Side-chain replacements in an antibody Fv against acyl carrier protein

The starting design was an antibody Fv modelled against a largely helical, acid-rich face of acyl carrier protein. Binding outcomes here are predictions drawn from computed models of the two proteins together, and neither structures nor outcomes were measured. Numbering runs sequentially along each chain, without an antibody scheme.

Target sequence: MNNTLESATDTLDRVNEIVLEQVPDLAVRIGPADRFSQDLGIDSLTFVDILVKVEKNFDIEIDDDELASVQTVQDILDLIARKQ

Starting design: VH: EVQLQESGPSLVKPSQTLSLTCSVTGDTKRLGNLSWIRKFPGNKLEYMGYILVNGDTYYHPSLKSRISITRDTSKNQHYLQLSSVTTEDTATYYCANILRDYWGEGTLVTVSA VL: DIVLTQSPATLSVTPGDSVSLSCRASQSVGSNLHWYQQKSHESPRLLIKYATELESGIPSRFSGSGSGTDFTLSINSVETEDFGMYFCQQSVSGQITFGGGTKLEIK

Heavy-chain Tyr50, Leu52 and Leu99 gathered around target Leu45. The first heavy-chain loop hydrogen-bonded through its backbone to target Asp64, and heavy-chain Arg30 and Arg100 formed salt bridges with target Glu55. The light chain reached target Gln22, Asp43, Asp49, Lys53 and Lys56. Each candidate was built on the working design, the best so far, and compared with it.

1. Heavy-chain Y50M + L52K replaced two residues resting against target Leu45, with Leu52 also touching Ser44. The candidate ranked far worse and gave no reliable binding pose. Losing a ring and bringing a charge to a hydrophobic patch could each have been responsible.

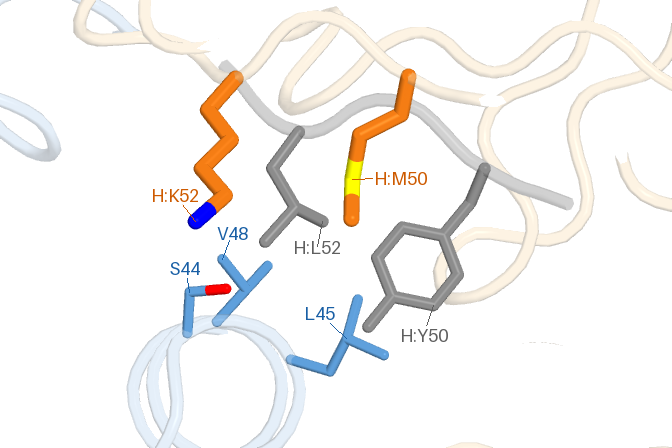
Heavy-chain Y50M + L52K near target Ser44, Leu45 and Val48, with old side chains gray, new ones orange and target residues blue. Dashes in these pictures mark polar contacts in a single prediction; the text goes by what most predictions agree on, which may be fewer bonds.

2. Heavy-chain L52W + light-chain S93I changed the leucine beside target Ser44 and Leu45, and a serine that grazed target Asp43. The predicted effect was strongly negative. The model could not place the binder with confidence; tryptophan may have been too bulky, though its effect was not isolated.

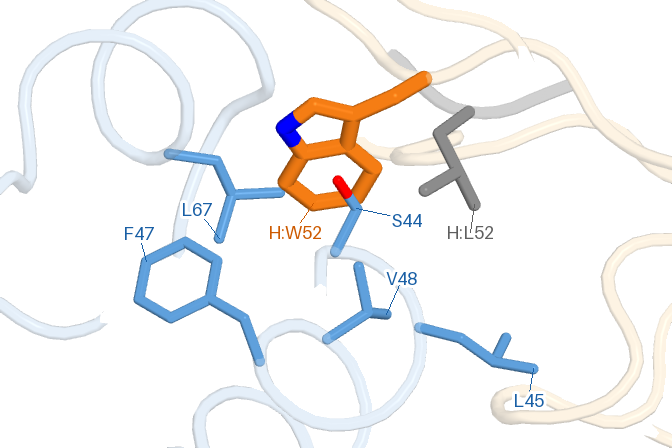
Heavy-chain L52W with target Ser44, Leu45, Phe47, Val48 and Leu67.

3. Heavy-chain G32S + Y50K altered a glycine whose backbone bonded to target Asp64 and the tyrosine against target Leu45. The pair was predicted to diminish binding sharply, and no dependable pose emerged. Lysine beside a hydrophobic side chain was a plausible cause.

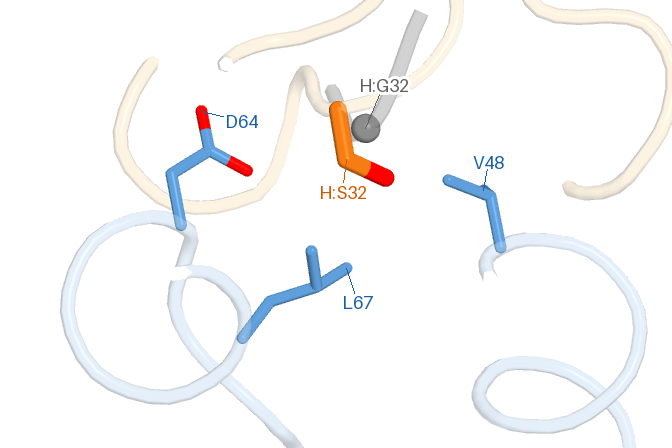
Heavy-chain G32S with target Val48, Asp64 and Leu67.

4. Heavy-chain G32P + L99P changed the same glycine and the leucine lying across target Leu45, Val48 and Asp49. This ranked much worse, with no trustworthy pose. Proline lacks an amide hydrogen and restricts the backbone, so it may have disrupted either loop.

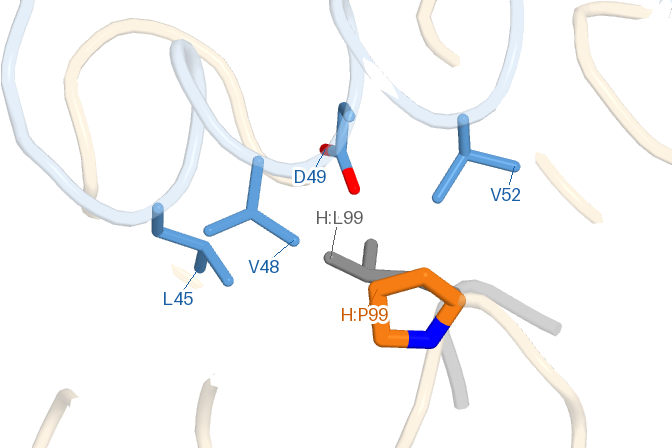
Heavy-chain L99P with target Leu45, Val48, Asp49 and Val52.

5. Heavy-chain G32S + light-chain N32L paired the glycine bonded to target Asp64 with an asparagine that only brushed target Gln22. The candidate was predicted to boost binding and became the working design. Ser32 kept the backbone bond, Leu32 settled against Gln22, and light-chain Glu53 no longer sat near the like-charged target Glu21. Added contact and less repulsion may both have helped. Since serine was tolerated here, Y50K was the likelier problem in candidate 3.

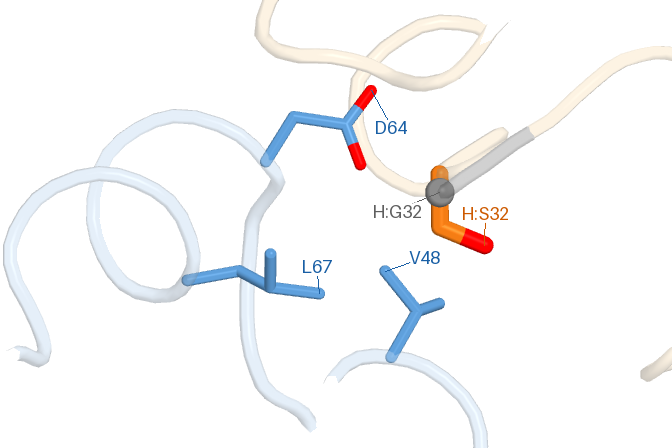
Heavy-chain G32S beside target Val48, Asp64 and Leu67.

6. Heavy-chain Y50N + light-chain G94D replaced the tyrosine on target Leu45 and a glycine then in light contact with target Asp43, Leu45 and Thr46. It was predicted to be very harmful. Asn50 hardly reached Leu45, Asp94 pressed its negative charge against Asp43, and light-chain Tyr50 lost its hydrogen bond to target Gln22. Poorer hydrophobic cover and repulsion probably combined.

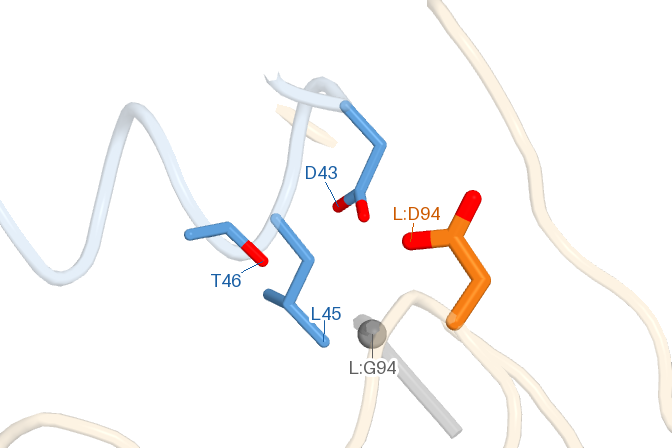
Light-chain G94D with target Asp43, Leu45 and Thr46.

7. Heavy-chain K29L + Y50F changed the tyrosine on target Leu45 and a lysine that lay against target Asp63 and bonded backbone to backbone with Asp64. The candidate ranked far worse and had no credible pose. Removing a positive charge beside these acids may have mattered, but the pair could not separate that from loss of the tyrosine hydroxyl.

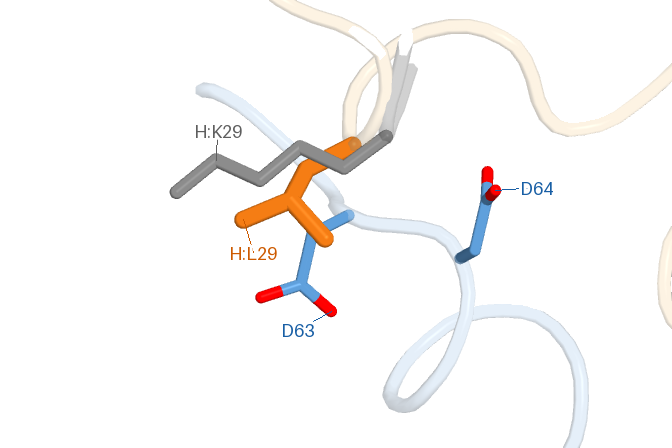
Heavy-chain K29L with target Asp63 and Asp64.

8. Heavy-chain R30D + light-chain Y50E replaced the arginine that bridged to target Glu55 and touched Glu61 and Ile62, and the tyrosine that bonded to target Gln22 and Asp49 and leaned on Lys53. The predicted effect was negative. Glu50 gained a salt bridge with Lys53 and still bonded to Gln22, but lost Asp49 and approached Glu21, while Asp30 faced Glu55. Repulsion apparently outweighed the new bridge.

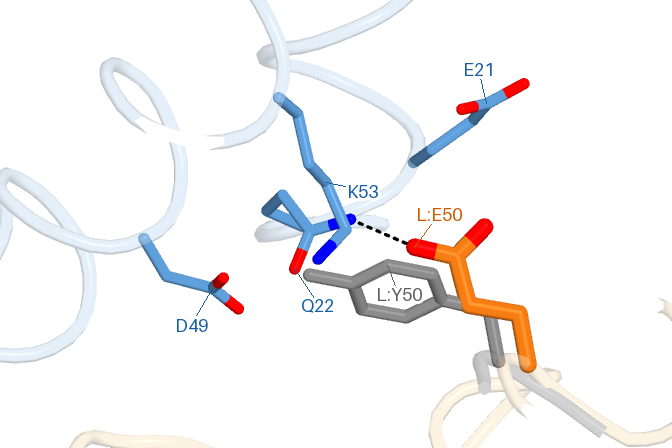
Light-chain Y50E with target Glu21, Gln22, Asp49 and Lys53.

9. Heavy-chain N33L + L52V changed an asparagine that skimmed target Val48 and the leucine then touching Ser44, Leu45 and Val48. The candidate ranked better, and both replacements were carried forward. Leu33 made only light contact with Leu45 and Val48, and Val52 kept Val48. Heavy-chain Tyr50 gained a hydrogen bond to the Leu45 backbone and heavy-chain Asn54 reached target Ala68, although heavy-chain Arg30 left target Ile62 and light-chain Tyr50 lost its bond to target Gln22. The smaller valine may have let neighbouring residues seat better.

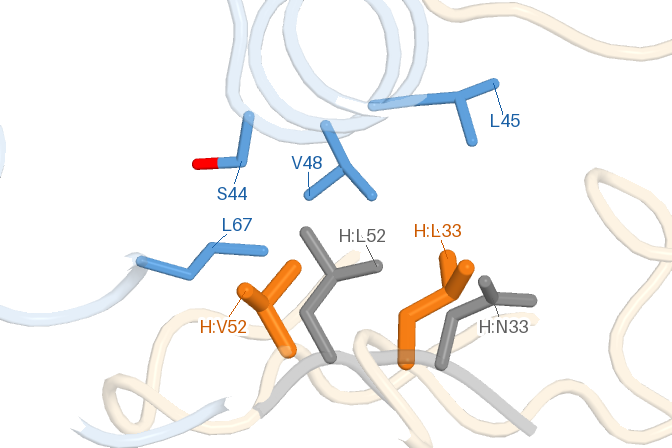
Heavy-chain N33L + L52V with target Ser44, Leu45, Val48 and Leu67.

10. Heavy-chain V53H + light-chain G94W replaced a valine against target Asp64 and Leu67 and a glycine whose backbone bonded to target Asp43. The pair was predicted to diminish binding. His53 added contact with target Phe47 and Ala68, but Trp94 lost the Asp43 bond. Heavy-chain Tyr50 also lost its bond to target Leu45, and heavy-chain Leu99 drew away from that residue. The larger rings may have shifted the binder off its central contacts.

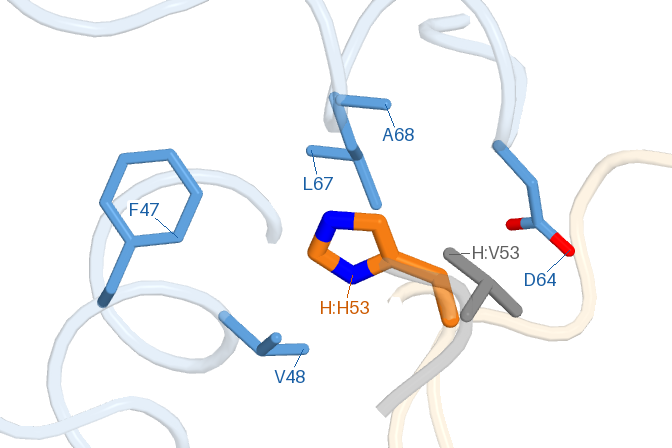
Heavy-chain V53H with target Phe47, Asp64, Leu67 and Ala68.

11. Heavy-chain R30Q + R100K changed both arginines that bridged to target Glu55, with Arg30 also touching Glu61. The candidate ranked about the same and was not kept. Lys100 preserved a Glu55 bridge and touched target Val52, while Gln30 hydrogen-bonded to Glu61 and met Asp63. These contacts seemed to offset the lost charge.

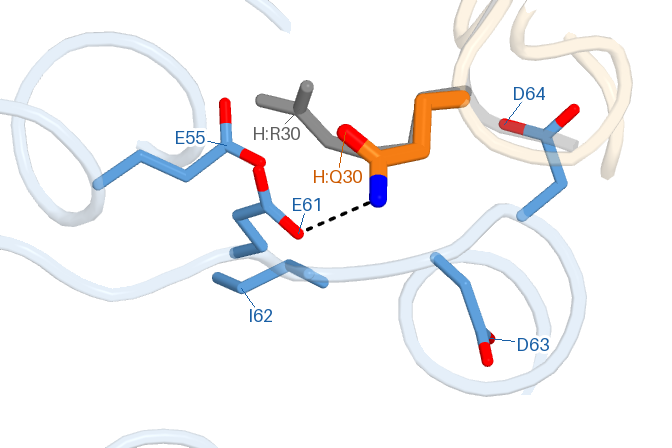
Heavy-chain R30Q with target Glu55, Glu61, Asp63 and Asp64.

12. Heavy-chain D56E + light-chain S93N altered an aspartate hydrogen-bonded to target Ser44 and a serine at the fringe of target Asp43 and Thr46. The pair was predicted to be harmless, with no gain, so the working design stayed. Both new residues repeated the old contacts, consistent with their similar chemistry.

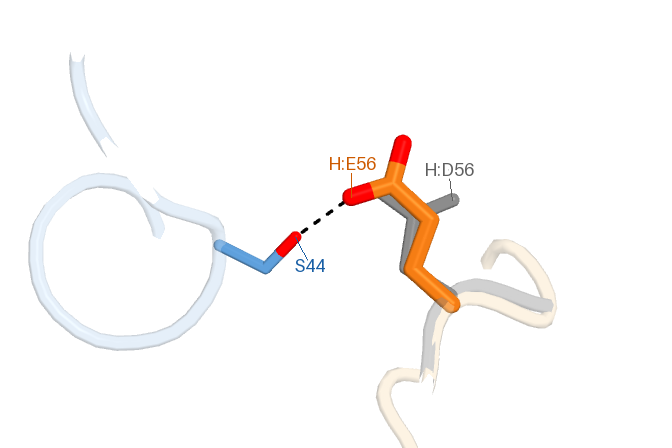
Heavy-chain D56E with target Ser44.

13. Heavy-chain Y50F + light-chain G94A replaced the tyrosine that covered target Leu45 and bonded to its backbone, and the glycine bonded to target Asp43. The predicted effect was neutral, and neither was adopted. Both hydrogen bonds disappeared, but Phe50 lay against Ser44 and Leu45. The ring therefore seemed more important than the hydroxyl. This cast suspicion on K29L in candidate 7, although that working design was different.

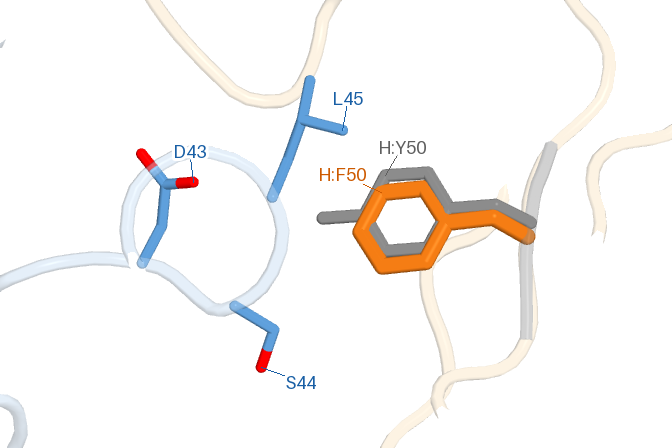
Heavy-chain Y50F with target Asp43, Ser44 and Leu45.

14. Light-chain V92L + I96V changed a valine with no steady target contact and an isoleucine against target Leu45. The pair was predicted to be helpful and entered the working design. Leu92 reached target Pro24, and as Val96 receded from Leu45, heavy-chain Leu33 closed on Leu45 and Val48. A new hydrophobic contact at the edge and a closer central fit may both have contributed.

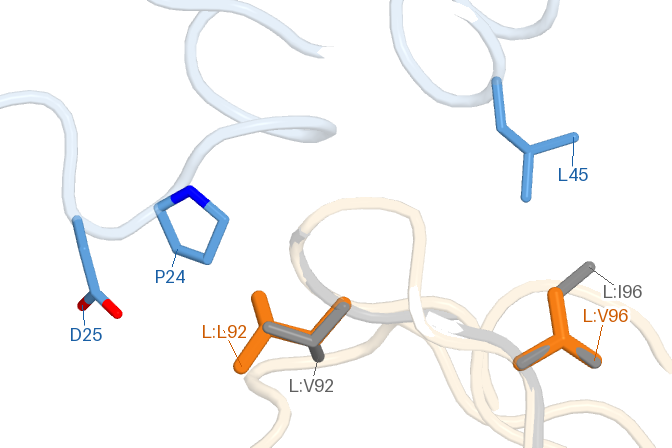
Light-chain V92L + I96V with target Pro24, Asp25 and Leu45.

15. Heavy-chain V52I + L99Y replaced the valine on target Val48 and the leucine spanning Leu45, Val48 and Asp49. The candidate ranked far worse. Ile52 added contact with Ser44, but Tyr99 missed Val48. Heavy-chain Tyr50 lost Ser44 and its Leu45 backbone bond, and heavy-chain Arg30 lost a salt bridge with target Glu61. Extra bulk probably unsettled the central fit.

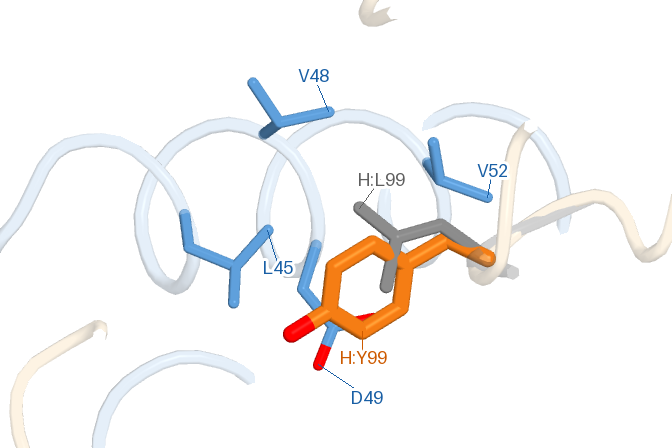
Heavy-chain L99Y with target Leu45, Val48, Asp49 and Val52.

16. Heavy-chain R30N + L99K changed the arginine then bridging target Glu55 and Glu61, and the leucine across target Leu45, Val48 and Asp49. The predicted effect was strongly negative. Lys99 formed a salt bridge with Asp49 but gave up Val48, and Asn30 only grazed the acids. Light-chain Tyr50 lost its Asp49 bond, and heavy-chain Leu33 left Leu45. The new bridge apparently could not repay the lost hydrophobic and charged contacts.

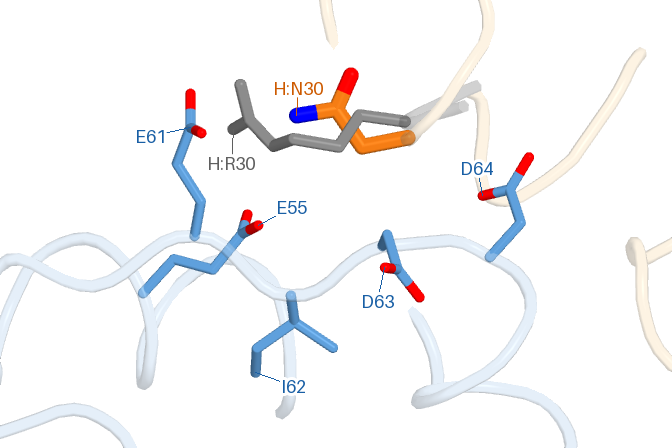
Heavy-chain R30N with target Glu55, Glu61, Asp63 and Asp64.

17. Heavy-chain Y50L + V53K replaced the tyrosine against target Ser44 and Leu45 and the valine against target Asp64. The candidate was predicted to diminish binding greatly. No convincing pose remained to explain this, though it fitted the pattern of poor results whenever heavy-chain position 50 lost its ring.

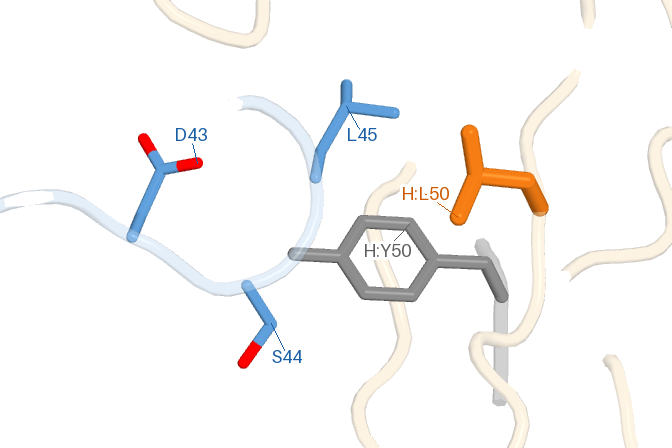
Heavy-chain Y50L with target Asp43, Ser44 and Leu45.

18. Heavy-chain D56V + L99F changed the aspartate bonded to target Ser44 and the leucine on target Leu45, Val48 and Asp49. The candidate ranked worse. Phe99 retained the leucine's contacts, but Val56 could not bond to Ser44, and heavy-chain Tyr50 also lost touch with that serine. Weaker contact there was a likely cause, though a cost from phenylalanine was not excluded.

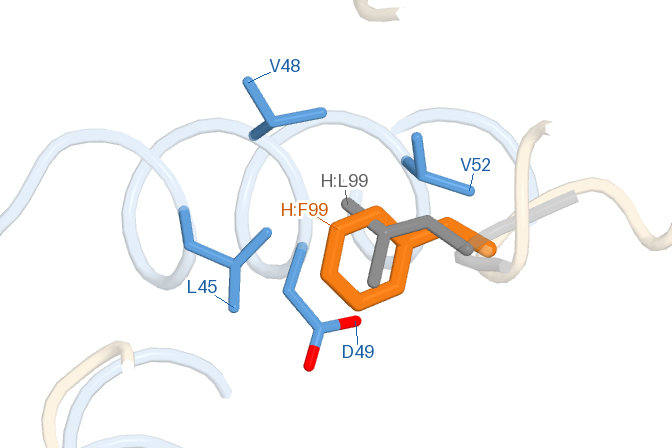
Heavy-chain L99F with target Leu45, Val48, Asp49 and Val52.

The best design was candidate 14, which ranked far better than the start and had a confidently predicted interface. It carried heavy-chain G32S + N33L + L52V and light-chain N32L + V92L + I96V.

Final design: VH: EVQLQESGPSLVKPSQTLSLTCSVTGDTKRLSLLSWIRKFPGNKLEYMGYIVVNGDTYYHPSLKSRISITRDTSKNQHYLQLSSVTTEDTATYYCANILRDYWGEGTLVTVSA VL: DIVLTQSPATLSVTPGDSVSLSCRASQSVGSLLHWYQQKSHESPRLLIKYATELESGIPSRFSGSGSGTDFTLSINSVETEDFGMYFCQQSLSGQVTFGGGTKLEIK

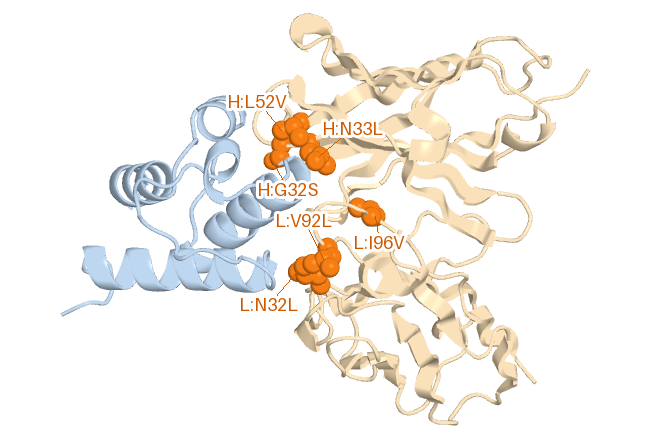
The final complex, with the target pale blue, the binder pale orange and side chains that differ from the start as orange spheres.

Because replacements came in pairs, preferences at single positions remained inferences. The predictions favored a close hydrophobic fit around target Leu45 and Val48, with an aromatic ring at heavy-chain position 50, leucines at 33 and 99, and a compact valine at 52. At the edge, they favored light-chain leucines at 32 and 92 against target Gln22 and Pro24, the latter paired with valine at 96.

Around that centre, the predictions favored backbone bonds from the first heavy-chain loop to target Asp64, and aspartate or glutamate at heavy-chain 56 for target Ser44. Target Glu55 and Glu61 suited a positive residue at heavy-chain 100 and arginine or glutamine at 30. Light-chain Tyr50 and Glu53 served target Asp49 and Lys53, and light-chain 94 fared best as glycine or alanine. The predictions argued against lysine or added bulk in the hydrophobic centre, proline in the contact loops, and new acids facing target Glu21, Asp43 or Glu55, even when the candidate gained a salt bridge elsewhere.